Reviewing a minibinder against Leptospira ribosomal RNA small subunit methyltransferase E

The starting design is an 82-residue minibinder whose first two strands pair with strands of the target, Leptospira ribosomal RNA small subunit methyltransferase E. Hydrophobic side chains pack around this shared sheet, and an acidic binder loop faces target arginines.

Target sequence: MNLLICKEEWRIAKSNRFSIQDPQKIQHICNILNKREGARLKAGLIDTSLGKFILEKIESNRIVGIYKPILVPIPRFPEVHILLAINRPPTVRKILQLAGTWGVSSIHFFVSRNSRREYLTSPVWNSTEIESELLEGMEQGKNIFLPKIHFDFKNRSETILLEKFKKVDFTFRFVLDRRGATLPQIIEEKNRIQISECLLKHRKS

Starting design: GIFIFANEDTVVIVFDFDDDDDDDDDDEEFTFSNAKGQFHAKKKGKDLHIRLQLFDKHGNSRILEMDFQDLDNISFKVRDIS

A model of the two together, with the target as the first chain:
């Protein structure tokens, strides 16, 4: 853990004090990092600031400390957006943690023709599980900005691209696919048709 | 497969893995460069490294690197527009 990410819900009333009751977080701070009352931790408040967390009180079921903001970071550049097809849960967890580490702006989940329906029953698609994976990556990458999550299970990736990113003029278009499809030549300022054809052709044998 | 759409301000990455393509264990490496950026992809077994360097109109560069380990069902042939 390179950064302790604080949640607003941990705030005690309207104070600068926060109560951490997450057992795994308490165990990590006390037993792995070996921190004690009076210690200072590098910290952040989600979507708000970077700062320090000062341990005031360590109890068996909670840690109470003071969060002191130091700076308001600028969101990371370039903007990164991920469209993530339903897949094997371990792969999805890896991508979610990476998204947290990079400070990805948004993630859109969708179902593709390559997706197996049994993956939809996995706990990984639970909002709490997704947030947990993102936060772990954010703590590793010292990122305080939580990626925005969109569930687009009725839309294909080309629809999401055409609707959400239609105003973006892409200069790089690469495909990493087993079938070896040629990257489409996108000369027009509007890449709508070429993106759709590229994505669709990679699904046919 | 993985689709990457980028300019100097925005990167969109589509992860759409083919769950049945576990017969390609060949190593591959691809590099592309122009005045607006550089793209490098290297696959070694199930490990994938992607590096994207983008240049703005003032010559400043920004680098995005991705390391994936033990990706199941990923295979690729990378081709550019040339």
């Amino acid at each position: 853990m390179n950064l302790l990410i604080c949640k607003e819900e941990w705030r005690i009333a309207k104070s600068n004090r926060f109560s951490i009751q997450d057992p795994q977080k308490i165990q990590h701070i006390c037993n792995i990092l070996n921190k004690r009352e009076g210690a200072r931790l590098k910290a952040g408040l989600i979507d708000t600031s970077l700062g320090k967390f000062i341990l005031e009180k360590i109890e068996s079921n909670r840690i109470v400390g003071i969060y002191k903001p130091i700076l308001v970071p600028i969101p990371r550049f370039p903007e990164v957006h991920i469209l993530l097809a339903i897949n094997r849960p371990p792969t999805v967890r890896k991508i979610l943690q990476l998204a947290g580490t990079w400070g990805v702006s948004s993630i859109h989940f969708f179902v593709s023709r390559n997706s197996r329906r049994e993956y939809l029953t996995s706990p990984v698609w639970n909002s709490t599980e997704i947030e947990s994976e993102l936060l772990e990556g954010m703590e590793q990458g010292k990122n305080i900005f939580l990626p925005k999550i969109h569930f687009d299970f009725k839309n294909r990736s080309e629809t999401i691209l055409l609707e959400k990113f239609k105003k973006v003029d892409f200069t790089f278009r690469f495909v990493l696919d087993r079938r070896g499809a040629t990257l489409p030549q996108i000369i027009e300022e509007k890449n709508r048709i070429q993106i759709s054809e590229c994505l669709l052709k990679h699904r046919k044998s | 497969g993985i689709f990457i759409f980028a300019n100097e301000d925005t990167v969109v990455i589509v992860f759409d893995f083919d769950d049945d393509d576990d017969d390609d264990d060949d190593d591959e490496e691809f590099t592309f460069s122009n005045a607006k950026g550089q793209f490098h992809a290297k696959k070694k077994g199930k490990d994938l490294h992607i590096r994207l360097q983008l240049f703005d109109k003032h010559g400043n560069s920004r680098i995005l690197e991705m390391d994936f380990q033990d990706l199941d069902n990923i295979s690729f042939k990378v081709r550019d527009i040339s």

Every structure and binding effect described here is a computed prediction, not a measurement. Each mutant is built on the running best and compared with it. Changed residues are the binder's, and the partners they touch are the target's.

The first mutant is F3Y/D19E/D21E/F32Y. F3 lies against target V175, C198, L199 and H202, D19 binds R88, R116 and Y119, D21 touches R178, and F32 rests on F174. Predicted affinity increases, and this becomes the running best. Y3 keeps V175 and turns toward L183 and P184, while Y32 stays on F174. E19 keeps the R116 salt bridge and E21 forms one with R179, so longer acids may reach these arginines more easily.

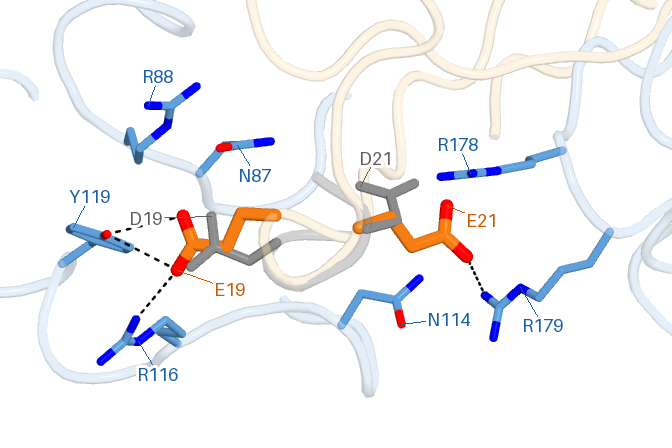
D19E and D21E near target R88, R116, Y119 and R179, with old side chains gray, new ones orange and target residues blue. Here and below, any dashes link polar atoms that lie close in one sampled model; the text follows the consensus of the predictions, so the two can differ.

In I2V/I4F/F76H/I81V, I2 and I4 pair by backbone with target L176 and F174, F76 touches L176 and D177, and I81 lies along R173 to V175. The result is a predicted gain, and all four changes are carried forward. The binder repositions: F4 adds packing on L176, V81 disengages, and H76 settles on helix residues Q97, L98 and T101, hydrogen-bonding to T101. Both new anchors plausibly help, though neither is isolated.

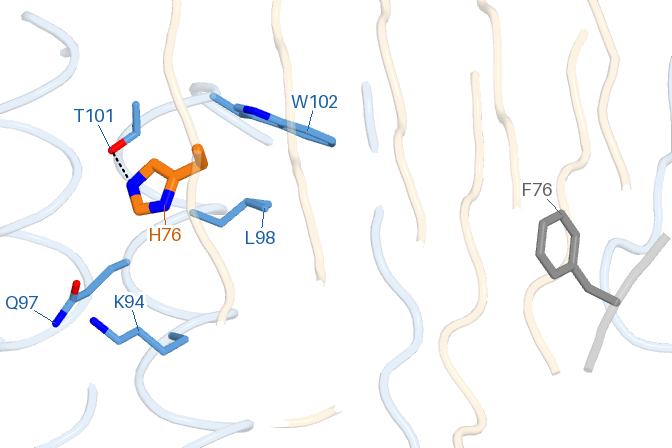
F76H beside target Q97, L98 and T101, with the old binder overlaid on the new pose.

F4I/E8G/K46D/L52I alters F4, which covers target L176, and L52, which sits on V80 and W102; E8 grazes P78 and K46 is free. Predicted affinity decreases sharply. The pose moves and both isoleucines lose that packing, suggesting that these β-branched side chains fill the sites less well.

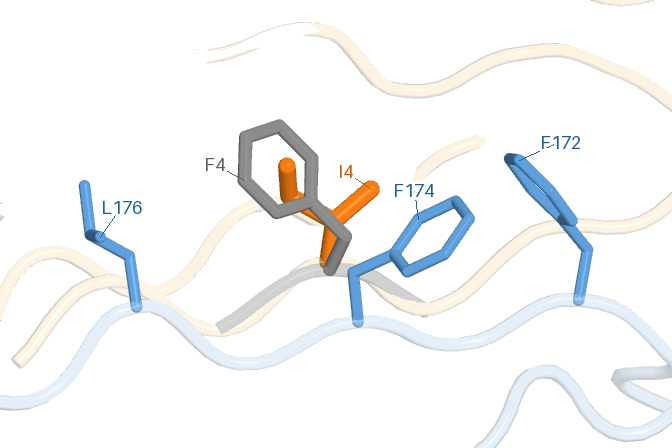
F4I near target F172, F174 and L176.

Next comes E28N/Y32L/E65K/L71A. E28 touches target L176 and Y32 touches F172, while E65 and L71 make backbone hydrogen bonds to W102 and R88. A large predicted loss follows. In an altered pose, L32 finds a broad hydrophobic patch including L183, I186 and I187, but the other three positions let go. One better-packed residue apparently cannot compensate.

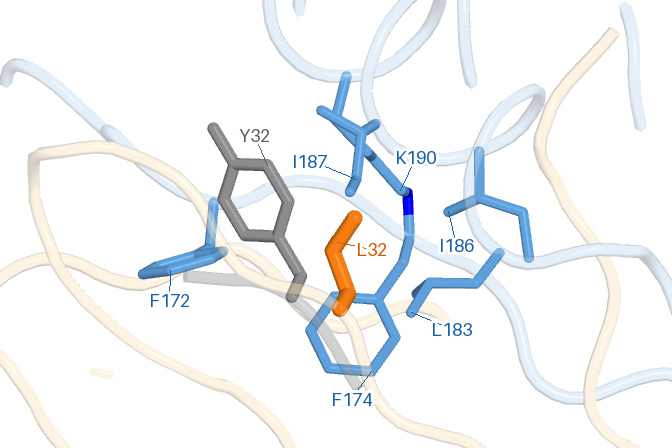
Y32L among target F172, F174, L183, I186 and I187, with the old binder overlaid on the new pose.

E29S/N73H changes two peripheral residues: E29 brushes target F174, and N73 has no lasting partner. Predicted affinity increases, making this the running best. S29 only skims F174, L199 and H202, and H73 stays free. Elsewhere, binder K43 meets target D177 and binder R62 hydrogen-bonds to N143. The changed residues' own contacts do not explain the gain.

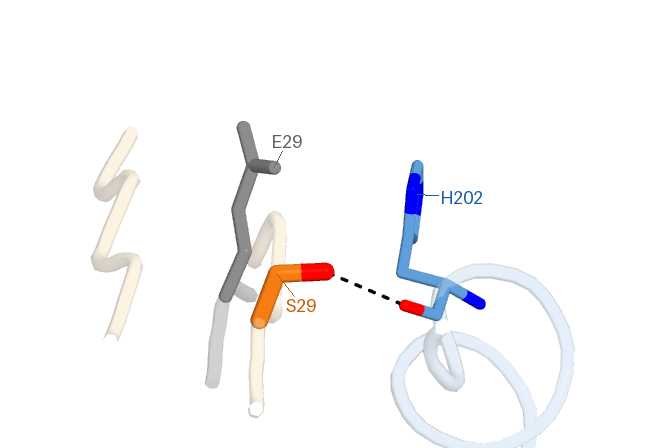
E29S near target H202.

In A6I/D18S/E19D/M66I, A6 pairs with target T171 and F172, D18 touches N114 and G180, E19 holds R88, R116 and Y119, and M66 rests on L98 and W102. The predicted loss is large. I6 keeps its backbone bonds and I66 its partners, but S18 hardly reaches N114 and D19 detaches. The weakened acidic loop is a likely cause, although aspartate at 19 does engage in the starting design.

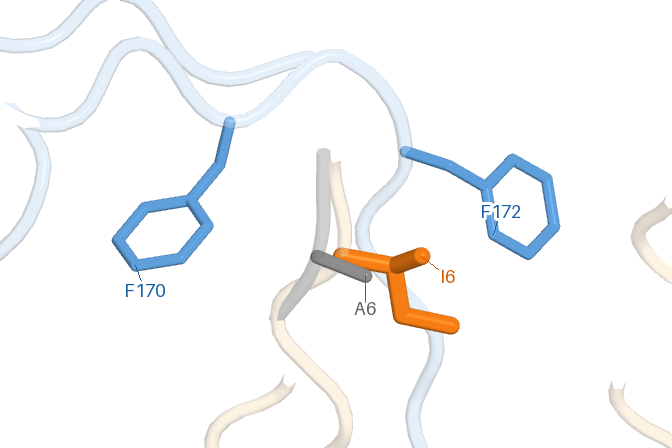
A6I beside target F170 and F172.

K42L/M66L replaces a lysine that grazes target L176 and the methionine spanning L98 and W102. Predicted affinity decreases steeply. The binder shifts, L42 touches nothing consistently, and L66 keeps only W102. Flexible methionine may fit between the two helix residues better.

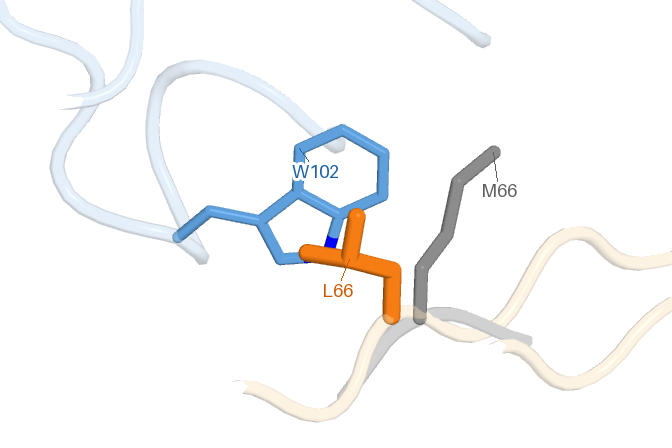
M66L against target W102, with the old binder overlaid on the new pose.

For N7L/F30I/R62Q/V78T, N7 hydrogen-bonds to the target's D169 backbone, F30 packs against F172 and F174, R62 bonds to G141 and N143, and V78 sits on T101 and W102. This mutant brings a large predicted loss and a different pose. L7 and Q62 trade hydrogen bonds for packing, on V168 to F170 and on F77 respectively, while I30 and T78 disengage. Polar and hydrophobic anchors disappear together, and either could be responsible.

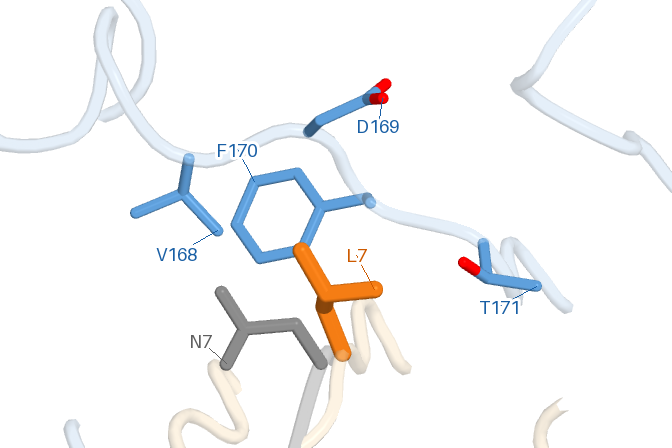
N7L along target V168, D169 and F170.

V2I/F4I/S29E/M66F restores three starting residues and enlarges a fourth. V2 pairs with target L176 and D177, F4 covers L176, S29 is marginal, and M66 spans L98 and W102. Predicted affinity decreases greatly. As the pose moves, I2 loses D177, I4 keeps only its backbone pairing, E29 is free, and F66 swaps L98 for V80. A looser grip on the target strand probably contributes.

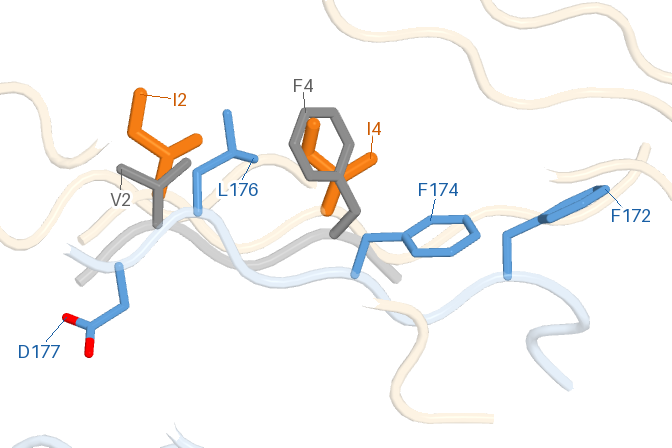
V2I and F4I along target F174, L176 and D177.

S29E/H76F reverts the lightly engaged S29 and the histidine that hydrogen-bonds to target T101. The outcome is a predicted loss. In a shifted pose, F76 packs on the same three helix residues but cannot make the hydrogen bond, and E29 has no stable contact. The missing bond is a reasonable explanation, but the change at 29 may also count.

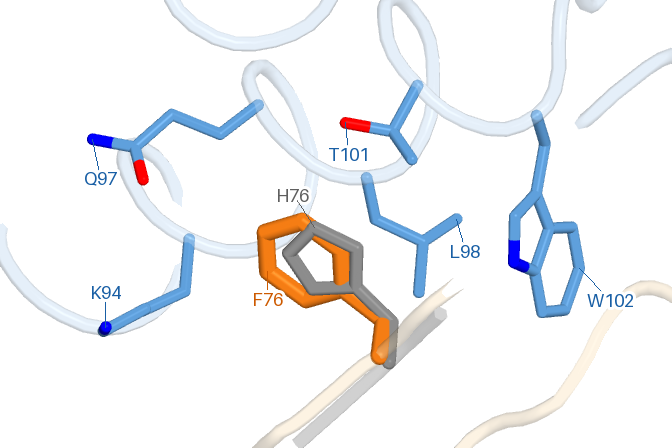
H76F beside target Q97, L98 and T101.

In F30I/L71V, F30 lies on target F172 and F174, and L71 touches R88 and makes a backbone hydrogen bond to T91. Predicted affinity decreases sharply. The binder moves, I30 retains only F174, and V71 comes away. The smaller side chains seem to lack the necessary reach.

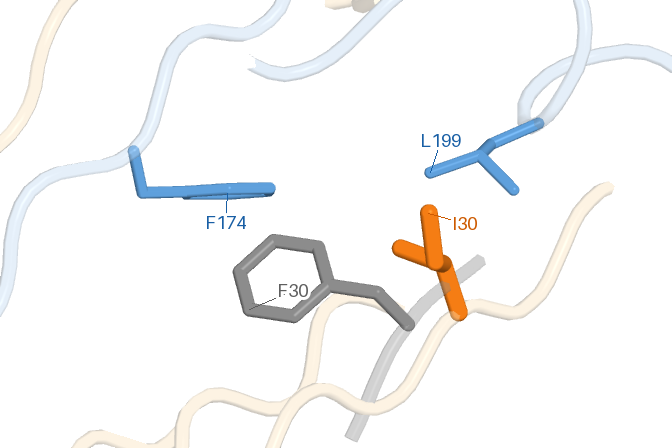
F30I near target F174 and L199, with the old binder overlaid on the new pose.

A6L/L54W/L71F/I74L involves A6 on target F172, L54 across R76, F77, P78 and V80, L71 at R88 and T91, and binder I74 on K94 and I95. The predicted loss is again large, with the pose displaced. L6 keeps its contacts and F71 spreads along the helix from T91 to L98, but W54 retains only P78 and L74 detaches. Added bulk may unseat neighboring residues.

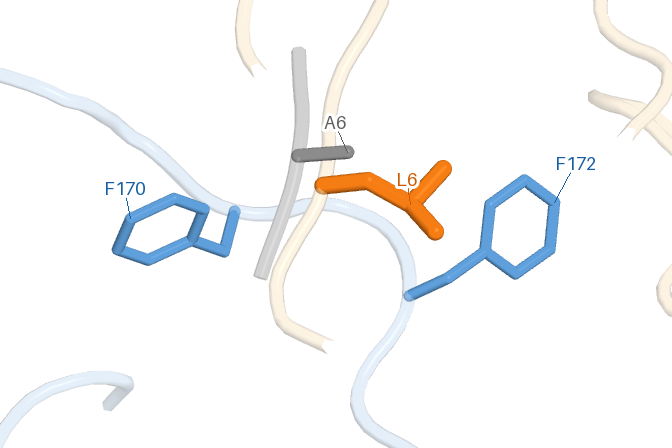
A6L beside target F170 and F172.

With E19R/D22Y/F55L/H76Q, the old residues are E19 on target R88, R116 and Y119, the unengaged D22, F55 backbone-paired with F77, and H76 on the helix at T101. Predicted affinity decreases by a wide margin. The pose changes and Y22 reaches R178, but L55 loses its pairing, Q76 leaves the helix, and R19 faces R116. Repulsion in place of salt bridges probably adds to the damage.

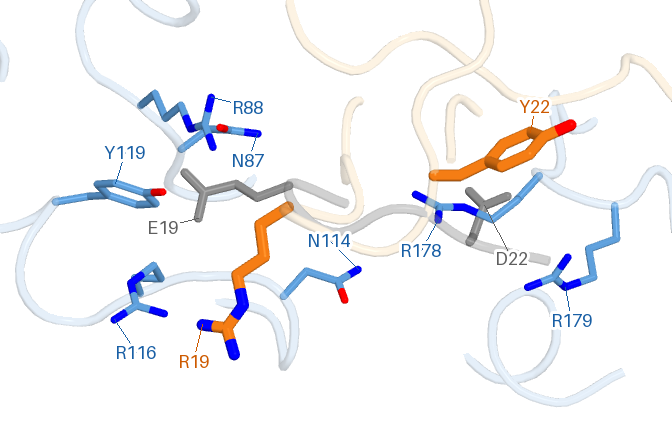
E19R and D22Y near target R88, R116, Y119 and R178.

F5E/D16T changes F5, nestled among target L161, F170, R173 and L183, and D16, which hydrogen-bonds to S112, N114 and T182. A large predicted loss results, along with a shifted pose. E5 forms a salt bridge with R173 but loses L183, and T16 keeps only a backbone bond to S112. Placing a charge in a mostly hydrophobic pocket and dismantling a polar network are both likely costs.

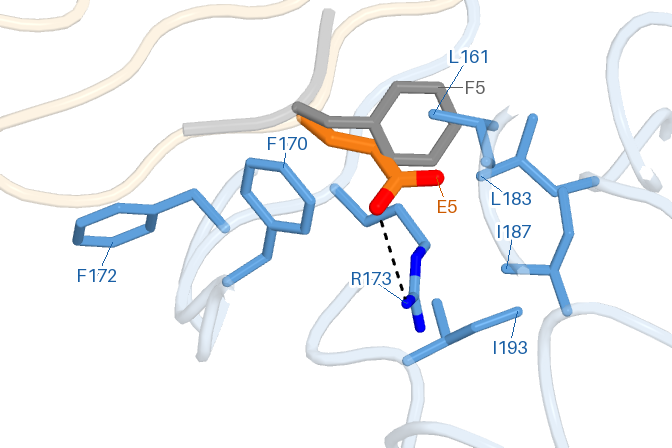
F5E among target L161, F170, R173 and L183.

In F4L/I74K, F4 covers target L176 and binder I74 rests on K94 and I95. Predicted affinity decreases strongly. The binder resettles, L4 packs on F174 instead of L176, and K74 scarcely touches K94. Lysine presumably suits a site beside another lysine poorly, and leucine, like isoleucine, misses the phenylalanine's partner.

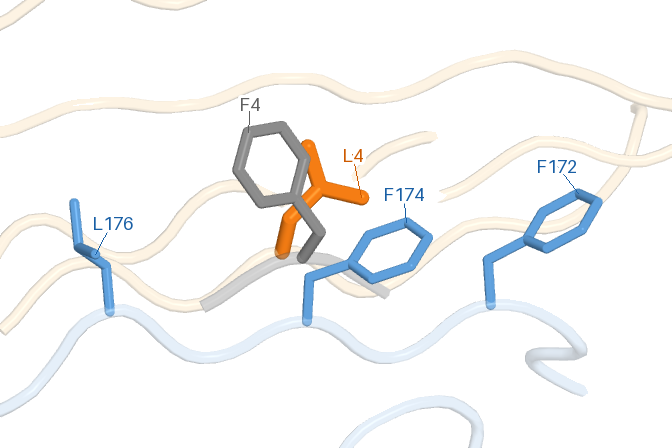
F4L near target F174 and L176.

F5N/D22N/F30L/L54D alters the free D22 and three hydrophobic residues: F5 in the target's L161 pocket, F30 on F172 and F174, and L54 on the R76 to V80 stretch. It too gives a large predicted loss and a shifted pose. N5 keeps F170 and hydrogen-bonds to R173, L30 only brushes L176, and N22 and D54 have no lasting contacts. One new polar bond seems a poor exchange for so much packing.

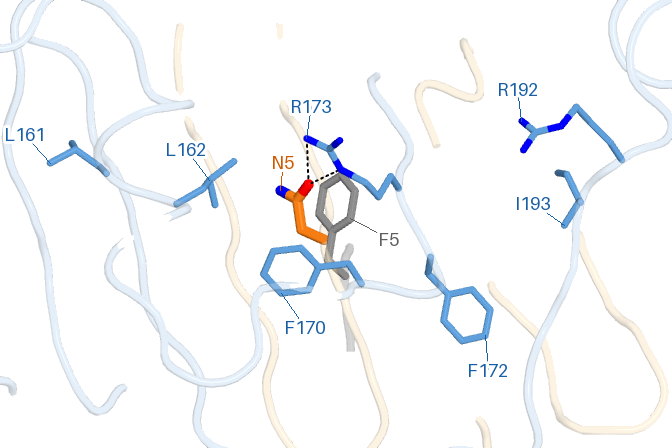
F5N among target L161, F170 and R173.

The best design overall is the E29S/N73H mutant, which carries I2V/F3Y/I4F/D19E/D21E/E29S/F32Y/N73H/F76H/I81V relative to the start. Its predicted gain over the start is large, and its interface is modelled with confidence.

Final design: GVYFFANEDTVVIVFDFDEDEDDDDDDESFTYSNAKGQFHAKKKGKDLHIRLQLFDKHGNSRILEMDFQDLDHISHKVRDVS

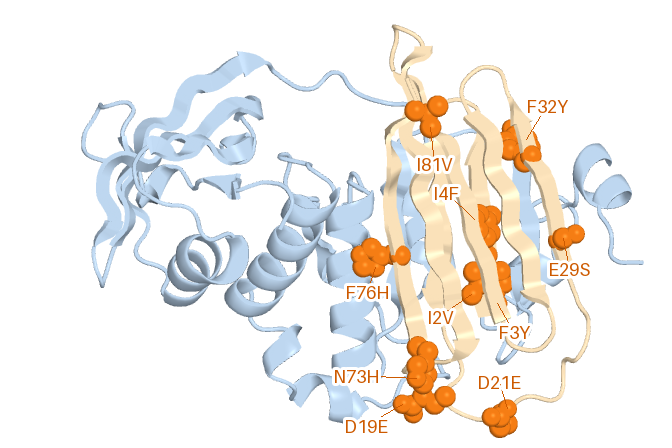
The final complex, with the target pale blue, the binder pale orange and side chains that differ from the start as orange spheres.

The predictions favor a binder whose first two strands pair with target T171 to R179 and E79 to A85. Around them, they favor phenylalanines at binder positions 4, 5 and 30, serving target L176, the L161/F170 pocket and F172/F174. Binder L52, L54, M66, L71, I74 and V78 supply hydrophobic cover for the target's R76 to V80 stretch and the region from R88 to W102, with H76 adding a hydrogen bond to T101. On the polar side, they favor D16 at target S112 and N114, and acids at 19 and 20 facing the R88/R116 patch. They disfavor shrinking the aromatic anchors, making positions 5 or 54 polar, and putting positive charge at 19 or 74. Because every mutant combines changes, these preferences are inferences from groups of changes, not single-residue effects.